# Design review: a nanobody against an XRE-family helix-turn-helix domain

The starting design is a nanobody modelled against the XRE-family helix-turn-helix domain of a DNA-binding transcriptional regulator from Tissierellia.

Target: MEKIKLGQTIKKYRIKKGITIRELSQTTSISTGFIGDIEANRSRPSYENLVKLVQALDIPIEDIFTTNK

Starting design: EVQLVESGGGVVQPGRSLRLSCAASGFTISDSDMHWVRQAPGKGLEWIGNIDDKGTTYYNPSLKSLVTISRDDSTNTLYLQMNSLRAEDTAIYYCARLAPASDGSDGGYEISWGKGTLVTVSS

In silico complex, binder last:
Amino acid sequence: MEKIKLGQTIKKYRIKKGITIRELSQTTSISTGFIGDIEANRSRPSYENLVKLVQALDIPIEDIFTTNK
Amino acid sequence: EVQLVESGGGVVQPGRSLRLSCAASGFTISDSDMHWVRQAPGKGLEWIGNIDDKGTTYYNPSLKSLVTISRDDSTNTLYLQMNSLRAEDTAIYYCARLAPASDGSDGGYEISWGKGTLVTVSS
């Protein structure tokens, strides 16, 4: 069983895509405050919101699973 | 203890269908976000899809027409149905559980992996 730290991955891909938290919020309908909390590893997104973030940022979903496996 | 055991792999001819099973113990699969992931020889992991705790399925767009994920809550078993198999579908197929981290952290998930089952599509 391995812990996954989503915030670093989400922030990495957001910066790579060159968009702000506000722009990501508009695309996903997730609040800017919650995105900030997710990126700081203070909050865990629901699975639905995780999918929205992955799709909006073009994250290969396998990158979420491969941090230690 | 969380355990995931895949089965149903083997050698199949191209064009055939195959159903894989993932028997879960130590948790209730209907309370979890369950995934199928595969790894072809010499390649990285490829996500196939998932079924979440509400029963909603999501699929890799490149595989969507070829696969179906389901579960049987009475036997605590996850399934992957694969159709029209091709040589490129040869891989080790893993099931995985994605769940809130058990260490009390609010910001993460933890993942538990099965050992995998080998599917070989041979002409």
């Amino acid at each position: 069983m391995e812990k996954i730290k989503l915030g670093q991955t989400i922030k990495k891909y957001r910066i790579k895509k060159g968009i702000t938290i506000r722009e990501l919020s508009q695309t996903t309908s997730i609040s800017t405050g919650f995105i900030g909390d997710i990126e700081a590893n203070r909050s865990r997104p629901s699975y639905e919101n995780l999918v929205k973030l992955v799709q909006a940022l073009d994250i290969p979903i396998e990158d979420i699973f491969t941090t230690n496996k | 203890e969380v355990q995931l055991v895949e089965s149903g792999g083997g050698v199949v001819q191209p064009g055939r269908s195959l159903r894989l099973s993932c028997a879960a113990s130590g948790f209730t699969i209907s309370d979890s976000d369950m995934h199928w992931v595969r790894q072809a020889p010499g390649k990285g992991l490829e996500w196939i899809g998932n079924i979440d705790d509400k029963g909603t399925t999501y699929y890799n767009p490149s595989l969507k027409s070829l696969v179906t994920i389901s579960r049987d809550d009475s036997t605590n078993t996850l399934y992957l149905q694969m159709n029209s198999l091709r040589a490129e579908d040869t891989a080790i197929y893993y099931c995985a559980r994605l769940a809130p981290a058990s260490d009390g952290s609010d910001g993460g998930y933890e993942i538990s992996w099965g050992k995998g089952t080998l599917v070989t599509v041979s002409s």

All structures and binding changes here come from computation, not experiment. Numbering is sequential along each chain, without an antibody scheme.

The binder's CDR3 runs along the target's N-terminal strand, with binder Y109 and I111 forming backbone hydrogen bonds to target I4 and E2. Framework residues V37, W47 and W113 gather around target F65, while all three CDRs meet target Y47.

## I111N

If I111N goes ahead, the starting design is predicted to remain the better binder. Binder I111 lies against target E2, I4 and F65, and the variant cannot be placed reliably. A short, polar amide probably suits this largely hydrophobic patch poorly.

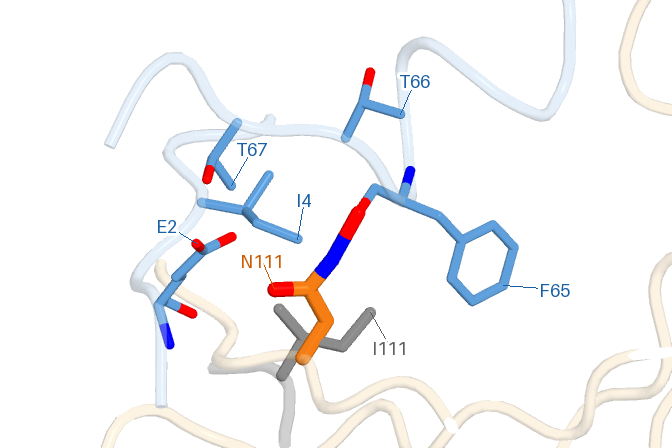
I111N beside target E2, I4 and F65, with the old side chain gray, the new one orange and target residues blue. These views use one predicted model apiece and draw its polar contacts as dashes; the discussion ignores those that don't recur across predictions.

## Y58M and I111W

The Y58M, I111W form is expected to grip the target less tightly. It replaces the CDR2 ring touching target Y47 and V51, adds bulk beside target I4 and F65, and yields no dependable binding pose. Either mutation could be responsible.

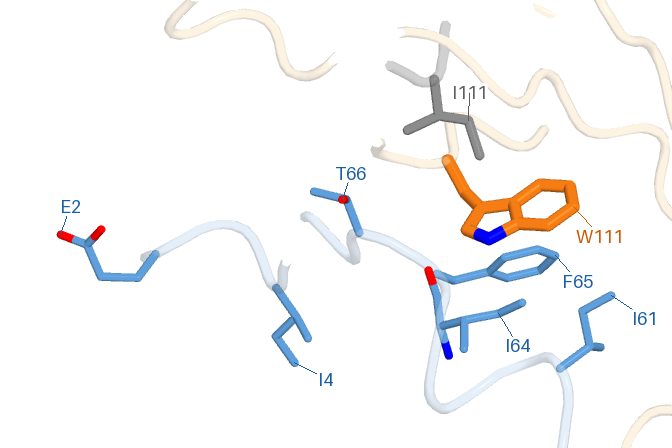
I111W near target E2, I4, I64 and F65.

## P100Y, D103Q and I111M

For P100Y, D103Q and I111M together, the predicted verdict is unfavorable. In the starting CDR3, P100 rests against target R44, D103 forms a salt bridge with target K3, and I111 covers the hydrophobic patch. Losing the charge or the proline's rigidity may hurt, but the variant's placement is too uncertain to tell.

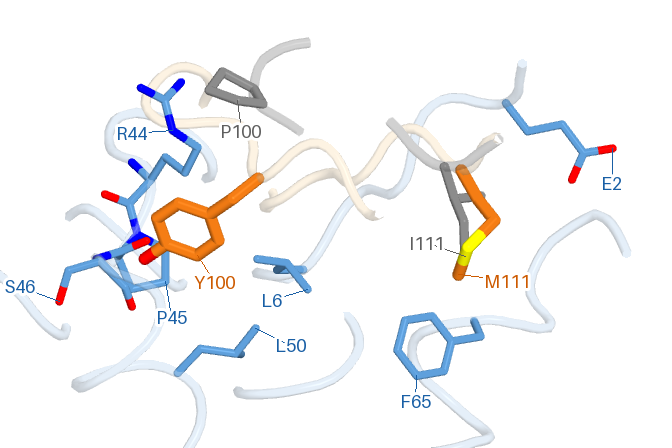
I111M and P100Y overlaid on the earlier pose, near target E2, R44 and F65.

## D33M, G108D and I111Q

If D33M, G108D and I111Q are introduced, binding is predicted to stay about the same, so the starting design stands. In CDR1, M33 keeps the contact with target Y47 and adds a backbone hydrogen bond, while binder position 108 still only grazes the target.

Binder Q111 retains the strand pairing and the target I4 contact, but trades packing against target F65 for a hydrogen bond to its backbone. Binder K54 gains a salt bridge to target E48, and binder D103 loses packing against target K3. Gains and losses may cancel.

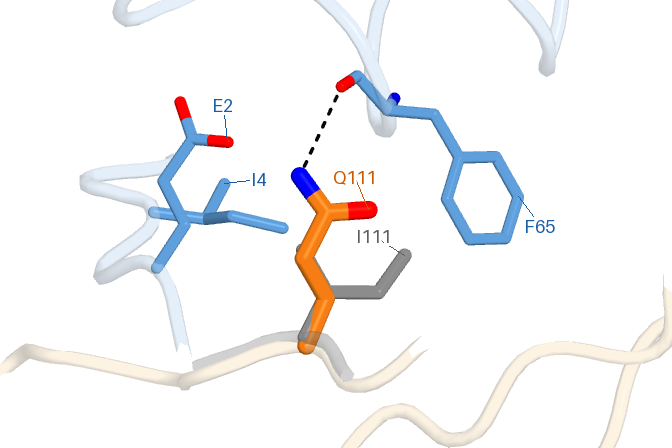
I111Q with target E2, I4 and F65.

## G107P and I111L

For the G107P, I111L variant, predicted binding improves, making it the best design so far. Binder P107 settles against target R42 and S43, which glycine only brushed. Binder L111 keeps the backbone bond to target E2 and the contacts with I4 and F65, although binder A101 and D103 let go of target K3. A stiffer loop or a better hydrophobic fit could explain the gain, and both mutations carry forward.

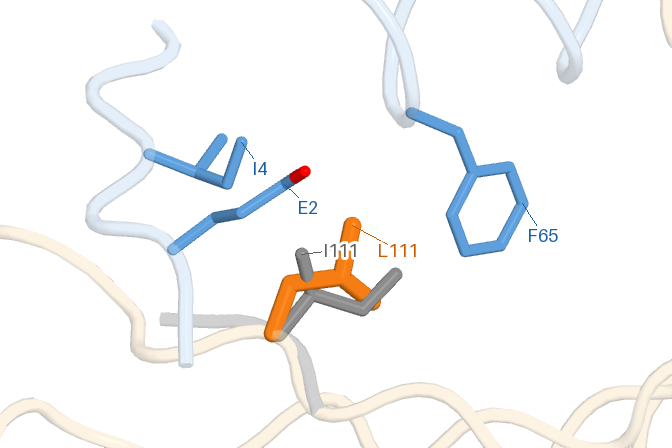
I111L with target E2, I4 and F65.

## K54G and Y58N

If K54G and Y58N go ahead, the best design so far is predicted to remain much the stronger binder. In its CDR2, K54 has no steady partner, whereas Y58 leans on target V51. The variant finds no convincing pose, plausibly because it loses the ring, though glycine may also loosen the loop.

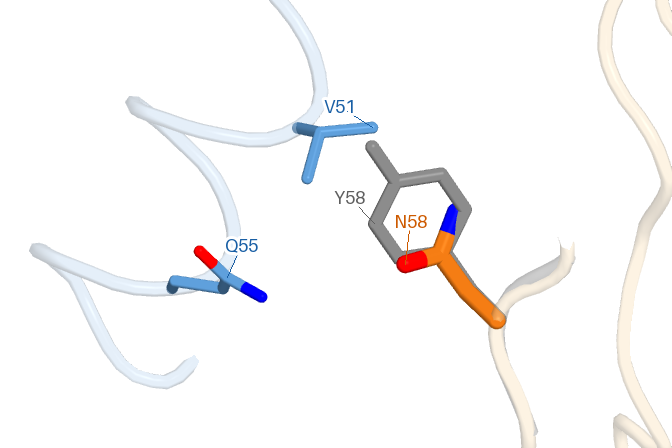
Y58N overlaid on the earlier pose, beside target V51 and Q55.

## S32D and P107G

The S32D, P107G form is modelled to grip about as tightly, and is not adopted. Binder residue 32 skims target Y47 either way. Restoring glycine gives up the close fit to target R42 and S43, while binder D52 and Y109 pick up target Y47 and P45, respectively. This hints that L111 matters more than P107 in the earlier gain, though S32D blurs the comparison.

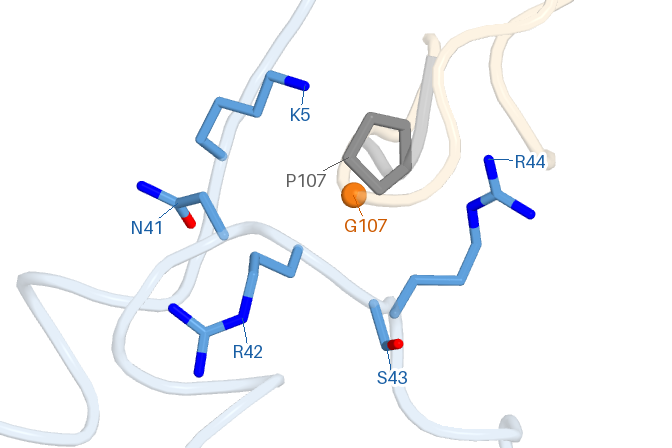
P107G beside target K5 and N41 through R44.

## P107E and E110R

Looking at P107E with E110R, the computed verdict is strongly unfavorable. Beforehand, binder P107 touches target R42 and S43, and binder E110 touches target M1; afterwards, no reliable complex emerges. Glutamate looks complementary to the nearby target arginines, but charge matching also needs suitable geometry, and the charge reversal at 110 may do its own damage.

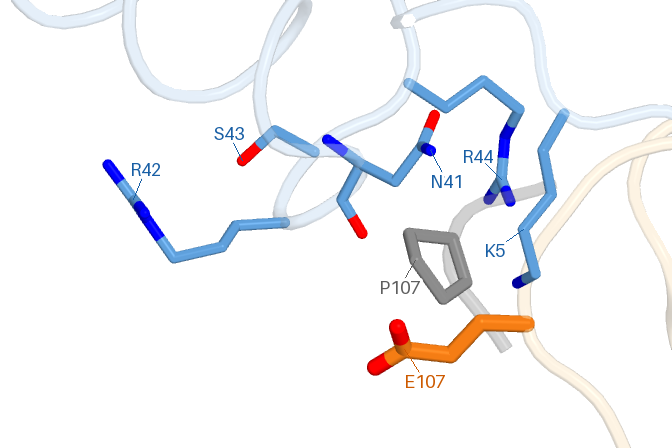
P107E overlaid on the earlier pose, near target K5, R42, S43 and R44.

## Y109W

If Y109W is introduced, binding is predicted to improve. Binder Y109 contacts target L6, R44 and Y47 and hydrogen-bonds to the backbone of P45. Tryptophan gives up that bond but keeps the other contacts and the strand pairing, and adds packing against target I4, P45 and L50. Filling this largely nonpolar hollow appears to be worth more than the hydroxyl. Y109W joins the best design so far.

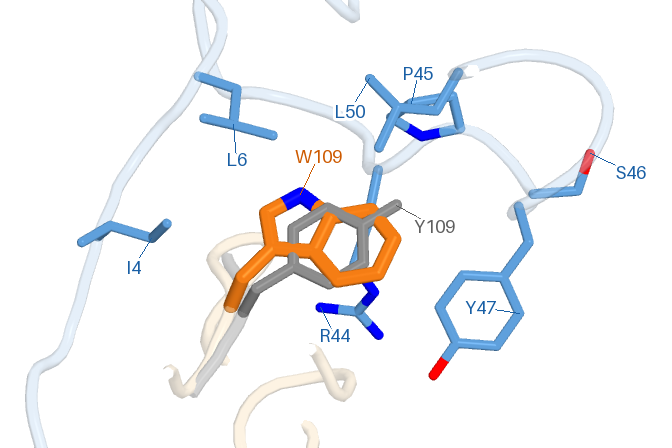
Y109W among target I4, L6, R44, P45, Y47 and L50.

## A101G

For the A101G variant, predicted binding deteriorates sharply. Binder A101 only grazes target R44, and glycine has no lasting contact. Elsewhere, binder D53 and L98 lose their interactions with target Y47 and binder Y58 leaves target V51, although binder N50 gains a hydrogen bond to Y47. These scattered changes suggest that alanine helps hold CDR3 in shape.

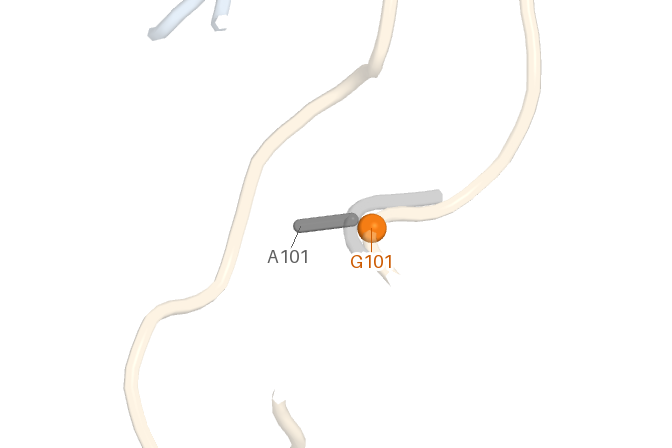
A101G, with no target residue close enough to draw.

## Y58N

If Y58N goes ahead alone, the best design so far is expected to remain far the better binder. The ring that covers target V51 is gone, and the variant has no trustworthy pose. Asparagine is probably too short and polar to substitute, which could also account for its earlier result alongside K54G.

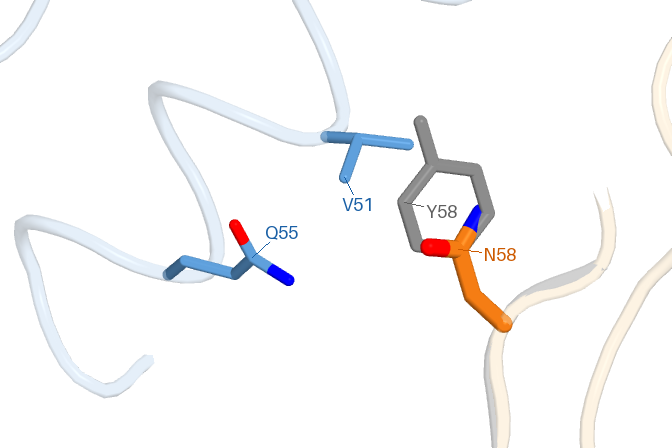
Y58N laid onto the earlier pose, with target V51 and Q55.

## D31V and S32L

The D31V, S32L form is predicted to grip much less tightly. Both original CDR1 residues lie at the fringe of target Y47; L32 stays there, while V31 makes no steady contact. Binder W109 also loses target L50. The added hydrophobic surface finds no new partner, but the contacts do not explain so large a drop.

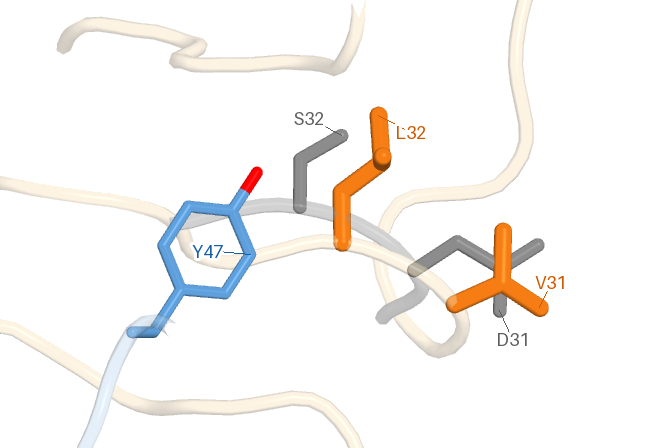
D31V and S32L near target Y47.

## H35D and P107E

For H35D with P107E, the predicted verdict is heavily unfavorable. In the best design so far, binder H35 lies against target F65, and binder P107 against target N41, R42 and S43. The variant cannot be positioned with confidence. Burying a carboxylate beside phenylalanine is likely costly, though P107E is again a suspect.

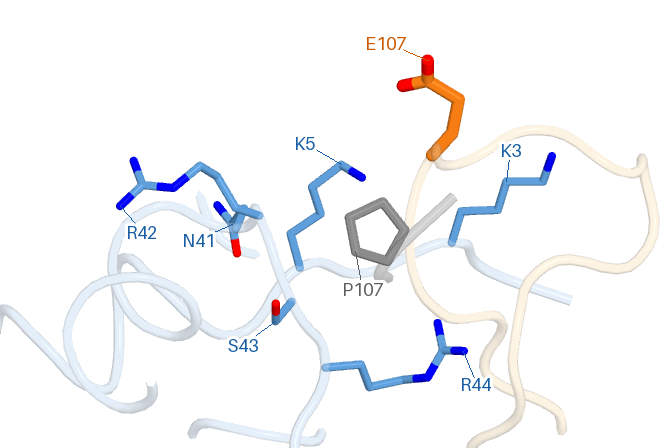
P107E overlaid on the earlier pose, near target K3, K5 and N41 through R44.

## D106Q

If D106Q is introduced, binding is expected to weaken greatly. Binder D106 forms a salt bridge with target K5 and a backbone hydrogen bond to target R44, and the glutamine variant has no well-defined pose. The negative charge probably helps anchor CDR3 on this basic surface, although side-chain length may also matter.

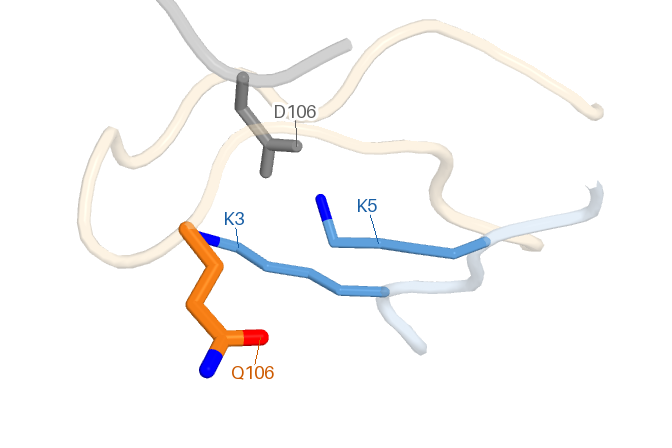
D106Q overlaid on the earlier pose, beside target K3 and K5.

## G104P

For the G104P variant, predicted binding persists essentially unchanged, and the mutation is not kept. Neither residue engages the target consistently, so this part of CDR3 seems to tolerate rigidity without profiting from it.

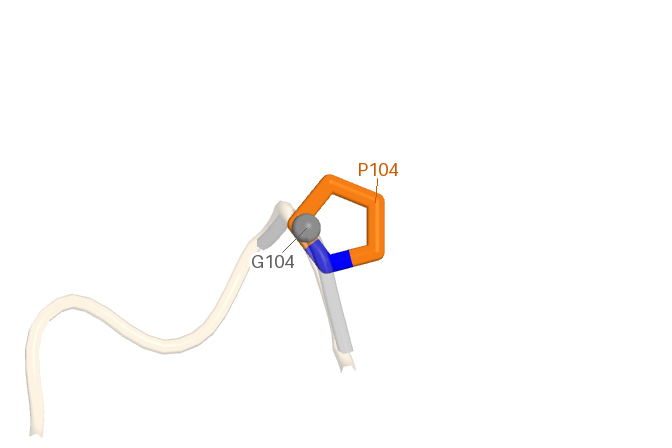
G104P, with no target residue near enough to show.

## D52I, L98F and G108S

If D52I, L98F and G108S go ahead, the best design so far is predicted to be outperformed, so all three are kept. Binder I52 reaches target Y47, where aspartate had no steady contact. Binder F98 exchanges a backbone hydrogen bond to Y47 for a seat among target I4, L6, L50, I64 and F65. Binder S108 keeps the backbone bond to target R44 and adds contact with K5.

Binder D31 and P100 also engage target Y47, and binder K54 bridges to target E48, while binder W47 and W109 lose packing against target F65 and I4, respectively. Burial of the phenyl ring is an attractive explanation, but no variant isolates it.

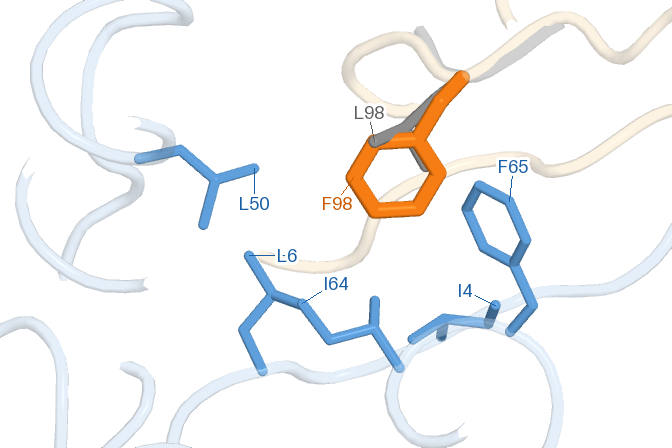
L98F among target I4, L6, L50, I64 and F65.

## The design with D52I, L98F, G107P, G108S, Y109W and I111L

The best design overall carries these six mutations. It is predicted to bind far better than the start, with moderate confidence in the modelled interface.

Final design: EVQLVESGGGVVQPGRSLRLSCAASGFTISDSDMHWVRQAPGKGLEWIGNIIDKGTTYYNPSLKSLVTISRDDSTNTLYLQMNSLRAEDTAIYYCARFAPASDGSDPSWELSWGKGTLVTVSS

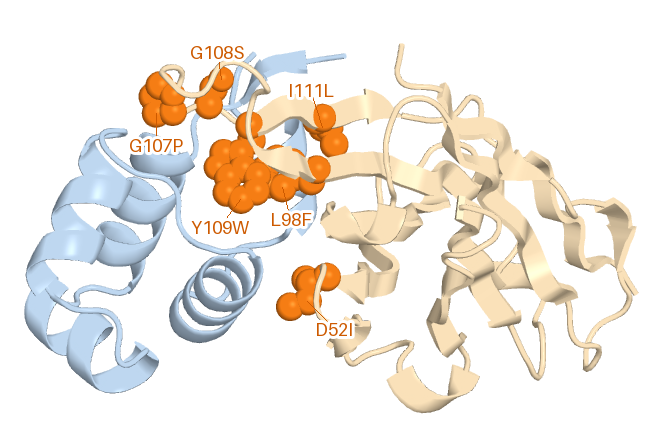
The final complex, with the target pale blue, the binder pale orange and side chains that differ from the start as orange spheres.

## What this target wants

The predictions favor a CDR3 that pairs with the backbone of target E2 and I4 while filling the adjacent hydrophobic surface. Tryptophan at binder 109 has the most direct support; phenylalanine at 98, leucine at 111 and isoleucine at 52 in CDR2 are supported only in combinations. Binder H35, V37 and W113 complete the cover over target F65.

Around that core, the predictions favor tyrosine at binder 58 against target V51, aspartate at 106 near target K3 and K5, and alanine over glycine at 101. They argue against asparagine at 58 or 111 and against D106Q. Less certainly, because these mutations come in pairs, they discourage acids at 35 and 107, arginine at 110, and hydrophobic residues at 31 and 32.